Interviewer: What surface does the binder cover on this target, EIIBCA-Man from the Terrabacteria group? The target sequence is: MNIVGITSCTCGIAHTYMAREKLLETGEKFGWSVKIETQGSGGVEFALTDEDINAADCVLIASDVAVSGTERFKGKPMVKVPVATAIKSPEHLLRKIEEKLGAMKK

The starting antibody Fv is: VH: EVQLVESGGGLVQPGGSLRLSCAASGFTISGKLMHWVRQAPGKGLEWVASIYTGDGYTSYADSVKGRFTISADTSKNTAYLQMNSLRAEDTAVYYCARRGTSPSSYPNIVYWGQGTLVTVSS VL: DIQMTQSPSSLSASVGDRVTITCRASQSIKNNLAWYQQKPGKAPKLLIYSASTLQSGVPSRFSGSRSGTDFTLTISSLQPEDFATYYCQQNFREPYTFGQGTKVEIK

Predicted starting complex, target first:
Amino acid sequence: MNIVGITSCTCGIAHTYMAREKLLETGEKFGWSVKIETQGSGGVEFALTDEDINAADCVLIASDVAVSGTERFKGKPMVKVPVATAIKSPEHLLRKIEEKLGAMKK
Amino acid sequence: EVQLVESGGGLVQPGGSLRLSCAASGFTISGKLMHWVRQAPGKGLEWVASIYTGDGYTSYADSVKGRFTISADTSKNTAYLQMNSLRAEDTAVYYCARRGTSPSSYPNIVYWGQGTLVTVSS
Amino acid sequence: DIQMTQSPSSLSASVGDRVTITCRASQSIKNNLAWYQQKPGKAPKLLIYSASTLQSGVPSRFSGSRSGTDFTLTISSLQPEDFATYYCQQNFREPYTFGQGTKVEIK
């Protein structure tokens, strides 16, 4: 399964990176492609490519603030959660996404 | 350059045991999902087992549960498949496998070893 | 588990022919389908991922398409080096299941 996402947090850059790292680790464990862009005061890092977005089954926005560039995700299923959800419960979060996508007939 | 090299295959009697090794180079297996996939002679591919070396989580195909054990030694950059209570239907080439790496990598297996033959016969 | 049904089991064709191989998933897998080529005595080689995207270094005569749960691998002009067995695999949900394979023989 292919997930792309954005992490961004008002609590500072450390939570933004921690959420990204938790999602990447969980993706590796499940055998998924998980690619996460960060958006912070220092700008965009680990920017998603058009190829990454095109291959994605779902877009995950793990953010406490508005994120930029969401027009790139038009037509993709999207899940929005607080940053804390990705830090505290990354396995549960990704399993819920899997369940939701598996229930969709497309 | 990513390489996976399997070893430990051979001829064994039914009920016997073998231990397969997969030596990895060009990447560190720590925090990675590693796979074993087998192919019986003239047959298709069958996933056998996986290990996530980050927390030691393992999974097995129903056909091998209770008989096979996947493990890893990150200090040797090597994964293992301990095969016990071997049966004739376990006769196959065993591949160690891993998905592609960034930037264009997706969950698809890209890296395969050369395979090691296990023959279970009287 | 998601079953992958591949057809035909084998075919024979001449160099230059257009060859098609089909794979059907037992349920929706979206675009999470890969095609592999395997030559005798060798490990499988990834050709196509995400249903239609060519892997780096794969010749453009190979293409993939999807219609619902039906997937097609096409070789537009068969070459002598394309003699091999082809497998589809779904990578949407564990266990990641393979099709039974299609052996392509060149006359």

Designer: The heavy chain covers a helix end bearing target E28 and K29, plus the following loop and strand. The light chain covers target M1, D57 and the C-terminal stretch. Numbering runs sequentially along each chain, not by an antibody scheme. All structures and binding outcomes here are computational estimates, and none has been measured.

Interviewer: What happens with heavy-chain R99Y and light-chain K30Q and F92K?

Designer: Predicted affinity is far lower than the start's, with no reliable pose. Heavy-chain R99 had salt-bridged target E28 and hydrogen-bonded to the target's W32 backbone. Light-chain K30 lay against target D57, and light-chain F92 against target M1, L101 and G102. Losing charge pairing or hydrophobic cover could each explain it.

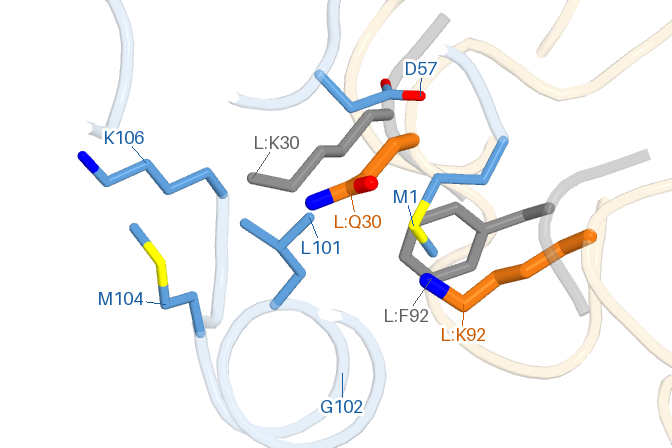
Light-chain K30Q and F92K are overlaid on the earlier pose near target M1, D57 and L101, with old side chains gray, new ones orange and target residues blue. Here and below, any dashes link polar atoms that lie close in one sampled model; the description keeps to bonds found in a majority of the models.

Interviewer: And heavy-chain P107S with light-chain K30R?

Designer: This mutant outperforms the start in silico and becomes the running best. Serine keeps proline's contact with target W32 and trades target S33 for a hydrogen bond to target N2. Arginine adds a salt bridge to target D57 and a hydrogen bond to the target's K106 backbone. Either swap could be helping.

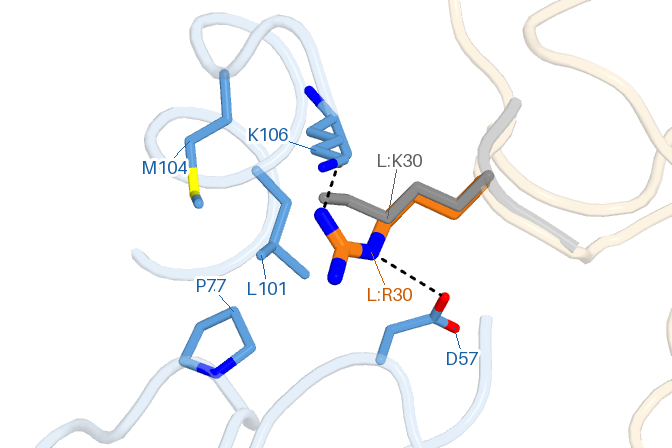
Light-chain K30R is shown with target D57, L101 and K106.

Interviewer: What about heavy-chain S107A and light-chain Y96W?

Designer: Predicted affinity is about unchanged, so neither is kept. Alanine gives up the bond to target N2 but rests against target W32 and S33. Tryptophan loses tyrosine's hydrogen bond to the target's F30 backbone and only grazes that spot. Neither bond seems essential.

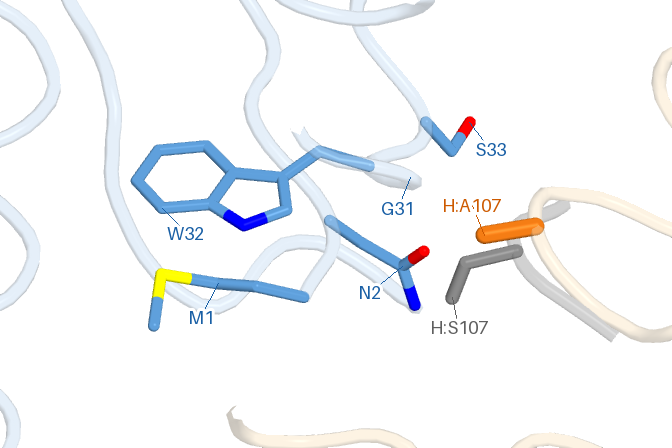
Heavy-chain S107A is shown with target N2, W32 and S33.

Interviewer: Suppose heavy-chain S107A and light-chain Y96W come with light-chain Q55E?

Designer: That is expected to enhance affinity, and all three swaps enter the running best. Alanine and tryptophan sit as before, so the difference points to light-chain Q55E, at least in this combination. Neither glutamine nor glutamate touches the target steadily there, so the contacts leave the gain unexplained.

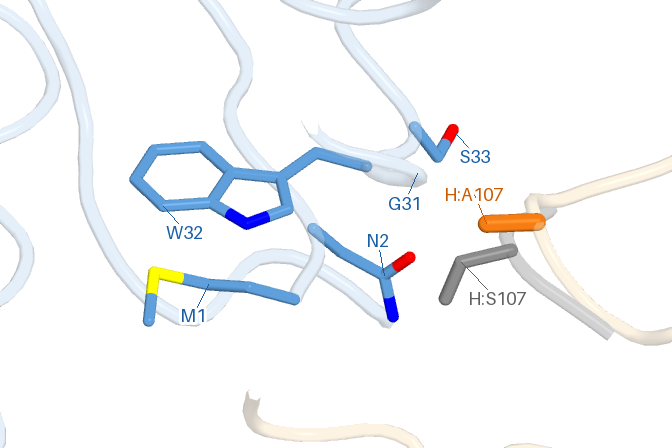
Heavy-chain S107A appears beside target N2, W32 and S33.

Interviewer: How do heavy-chain D55N and P103L fare with light-chain F92Y?

Designer: They underperform badly in silico, yielding no trustworthy pose. Asparagine lacks the charge with which heavy-chain D55 paired with target K29. Heavy-chain P103 had a backbone hydrogen bond to target K35, and replacing it may loosen that loop. Tyrosine adds a hydroxyl to the ring beside target M1. The effects cannot be separated.

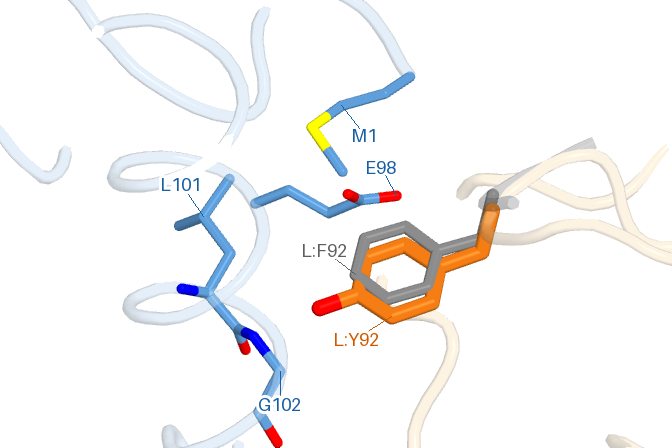
Light-chain F92Y is overlaid on the earlier pose near target M1, L101 and G102.

Interviewer: What do heavy-chain Y106H and light-chain R30Y do?

Designer: Predicted affinity is higher, making this the running best. Yet histidine only brushes target S33, where tyrosine had lain across target S33, K35, E51, D52 and A55 and hydrogen-bonded to D52. The new light-chain tyrosine gives up the salt bridge to target D57 but lies against it and target L101. Light-chain T53 gains a hydrogen bond to target E51, and light-chain N32 and F92 gain contact with target M1 and A103, respectively. Perhaps a better seated light chain outweighs the losses.

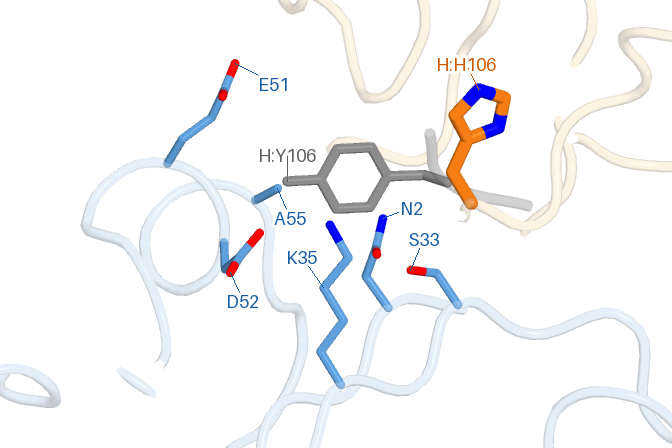
Heavy-chain Y106H is shown with target S33, K35, E51 and D52.

Interviewer: And heavy-chain Y57Q with R98G?

Designer: The pair is expected to reduce affinity sharply. Glutamine keeps tyrosine's contact with target K29 and adds a hydrogen bond. Glycine, however, removes a salt bridge to target E28, and heavy-chain L33 loses its hold on that glutamate too. I suspect the loss around target E28, though neither swap appears alone.

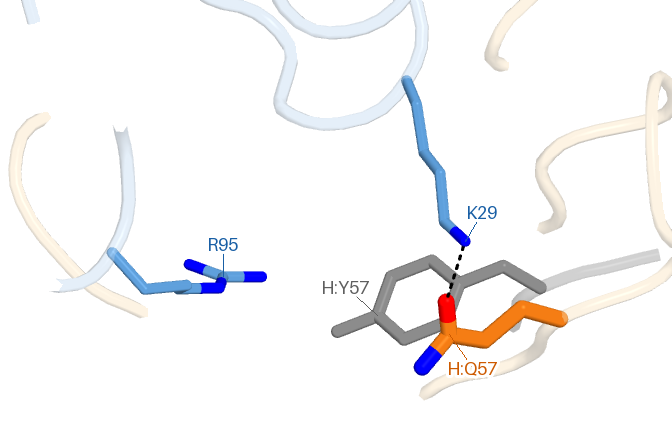
Heavy-chain Y57Q is shown with target K29 and R95.

Interviewer: How about heavy-chain D55I and A107P with light-chain N32D?

Designer: Predicted affinity is much lower, and no dependable pose emerges. Isoleucine cannot salt-bridge target K29. Light-chain N32 had hydrogen-bonded to target D57 and the target's M1 backbone, and aspartate would put like charges together. Proline is less suspect, since it lay against target W32 and S33 in the starting design.

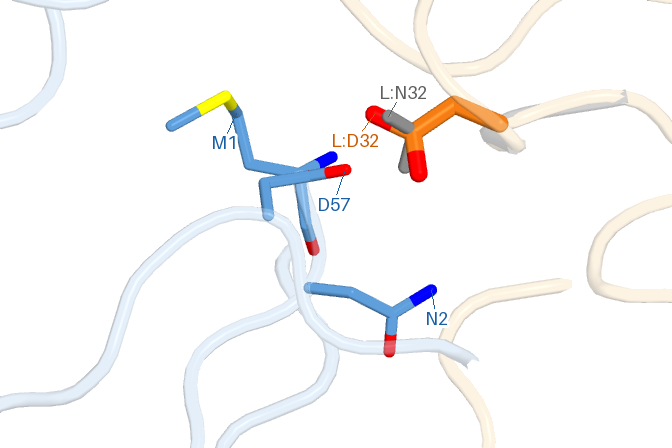
Light-chain N32D is overlaid on the earlier pose near target M1, N2 and D57.

Interviewer: What comes of light-chain R93S and P95V?

Designer: This mutant underperforms the running best in silico. Arginine had stretched along target A103, M104 and K105, whereas serine only skims target E98. Neither proline nor valine makes steady contact. Light-chain E94 gains a salt bridge to target R95, but light-chain F92 loses target G102 and A103. Thinner coverage of the target's tail may be the cost.

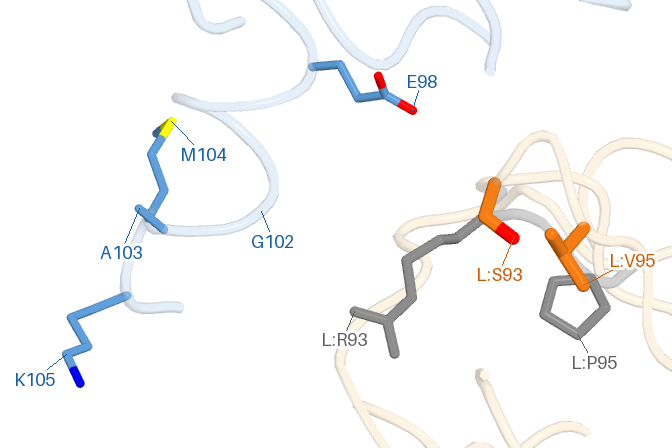
Light-chain R93S and P95V are shown with target E98, A103, M104 and K105.

Interviewer: And heavy-chain L33P and R98T with light-chain Y30I?

Designer: Expect a large reduction in affinity. Proline, lacking a backbone NH, loses leucine's hydrogen bond to target E28 and most of its contact, while threonine drops arginine's salt bridge to that residue. Isoleucine still meets target D57 and L101, so suspicion again falls around target E28.

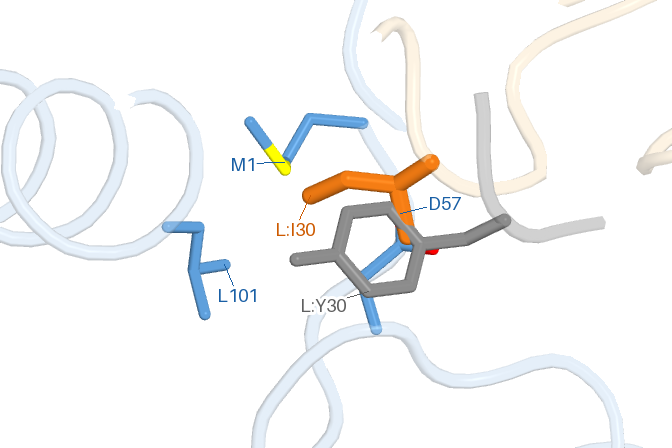
Light-chain Y30I is shown with target M1, D57 and L101.

Interviewer: What if light-chain Y30I accompanies heavy-chain G31V and Y52I?

Designer: In silico it underperforms severely, with no credible pose. The ring of heavy-chain Y52 had covered target E28 and K29, which isoleucine may do poorly. Valine adds bulk where glycine just reached target E28. The light-chain swap beside target D57 and L101 could also contribute.

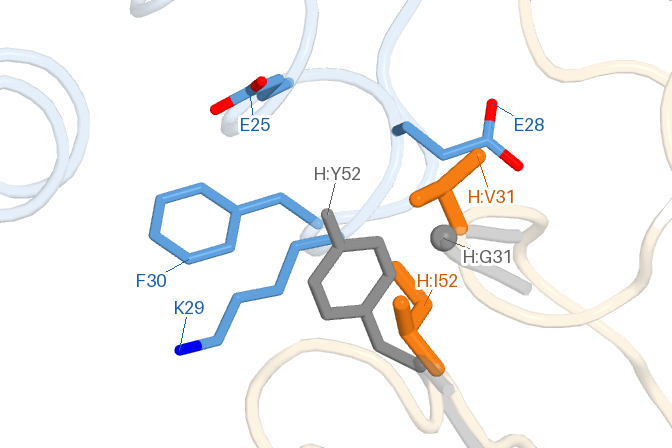
Heavy-chain Y52I and G31V are overlaid on the earlier pose near target E28 and K29.

Interviewer: What about light-chain Y30N and F92Y?

Designer: Predicted affinity holds about level, and the running best stays. Asparagine trades contact with target L101 for a hydrogen bond to target D57. The new tyrosine keeps target M1 but loses L101, G102 and A103. Polar bonding may offset lost packing, and light-chain F92Y is apparently tolerable here.

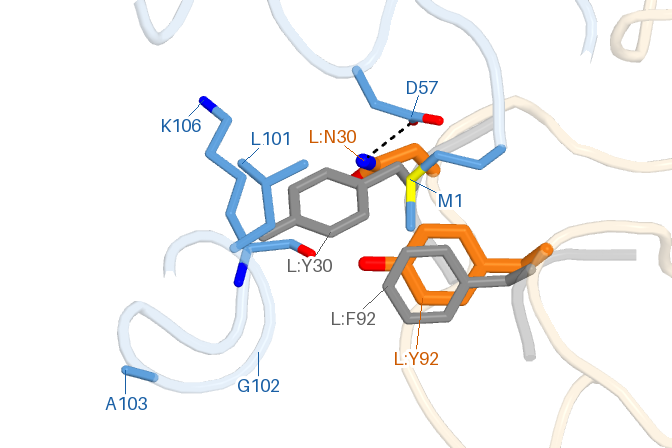
Light-chain F92Y and Y30N are shown with target M1, D57 and L101.

Interviewer: How does heavy-chain D55R do with light-chain N31S and R93Y?

Designer: The mutant is expected to reduce affinity greatly, and its pose is unresolved. Heavy-chain D55R could ease repulsion from target E91, but sets a positive charge against target K29, the former salt-bridge partner. Light-chain R93Y replaces the arginine along target A103 to K105, while light-chain N31 had only faint contacts. Charge reversal is a plausible cause, though not isolated.

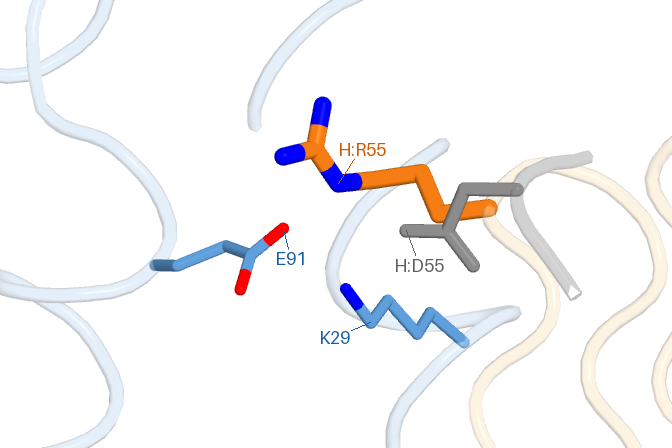
Heavy-chain D55R is overlaid on the earlier pose near target K29 and E91.

Interviewer: And light-chain N32G with N91S?

Designer: It performs about the same in silico, so neither swap is kept. Glycine loses asparagine's hydrogen bonds to target M1 and D57, but light-chain F92 and N31, respectively, form backbone bonds to those residues, possibly compensating. Serine keeps the bond to target M1, which runs backbone to backbone.

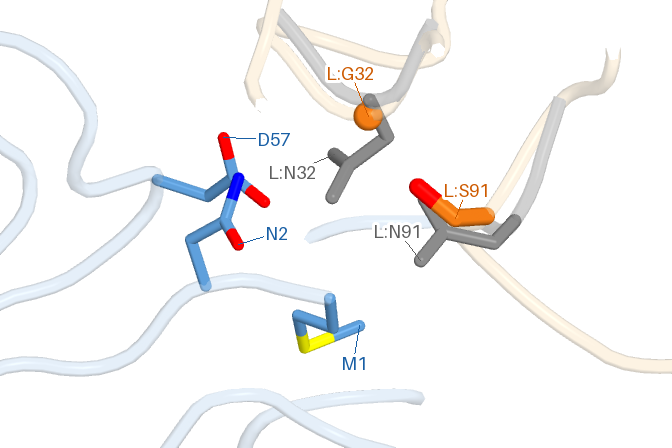
Light-chain N32G and N91S are shown with target M1, N2 and D57.

Interviewer: What happens with heavy-chain D55L and light-chain Y30H and F92L?

Designer: Predicted affinity is far lower, with no convincing pose. Again target K29 loses its acidic partner. Smaller side chains also replace both light-chain rings, which together covered target M1, D57 and L101 to A103. Any of these may matter.

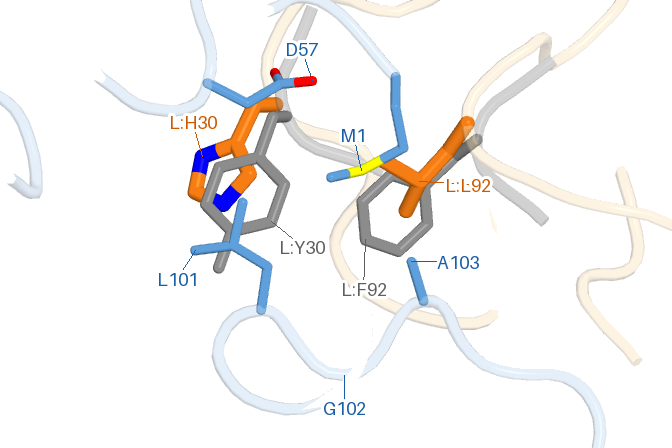
Light-chain F92L and Y30H are overlaid on the earlier pose near target M1, D57 and L101.

Interviewer: Which design comes out best overall?

Designer: The one carrying heavy-chain Y106H and P107A and light-chain K30Y, Q55E and Y96W relative to the start. Its predicted affinity is far higher, and its interface is confidently modelled: VH: EVQLVESGGGLVQPGGSLRLSCAASGFTISGKLMHWVRQAPGKGLEWVASIYTGDGYTSYADSVKGRFTISADTSKNTAYLQMNSLRAEDTAVYYCARRGTSPSSHANIVYWGQGTLVTVSS VL: DIQMTQSPSSLSASVGDRVTITCRASQSIYNNLAWYQQKPGKAPKLLIYSASTLESGVPSRFSGSRSGTDFTLTISSLQPEDFATYYCQQNFREPWTFGQGTKVEIK

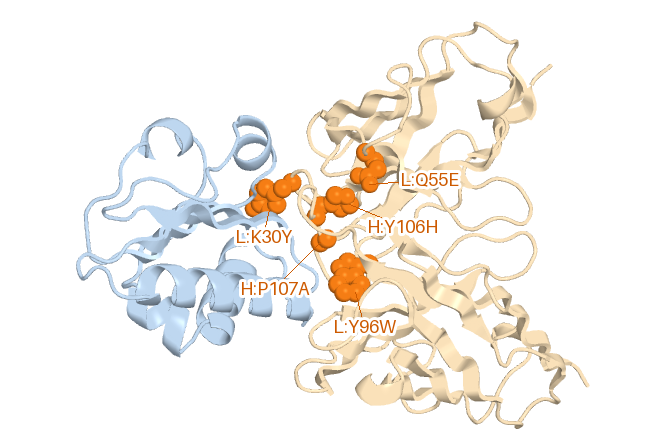
The final complex has the target pale blue, the binder pale orange and side chains that differ from the start as orange spheres.

Interviewer: What does this target want from a binder?

Designer: The predictions favor heavy-chain arginines at 98 and 99 pairing with target E28, with heavy-chain L33 alongside. For target K29 they favor an acid at heavy-chain 55, flanked by tyrosines at 52 and 57. Every mutant replacing any of these fares far worse in silico, although always with other swaps present.

Heavy-chain 107 suits a small residue against target W32, and heavy-chain 106 need not be tyrosine. The light chain seems more forgiving. The predictions favor rings at light-chain 30 and 92 over target L101 and M1, though polar alternatives can break even, a long arginine at light-chain 93 along the target's tail, and a backbone bond from light-chain 91 to target M1. They argue against stripping the charged partners from target E28 and K29 and, more tentatively, against placing like charges beside target K29 or D57.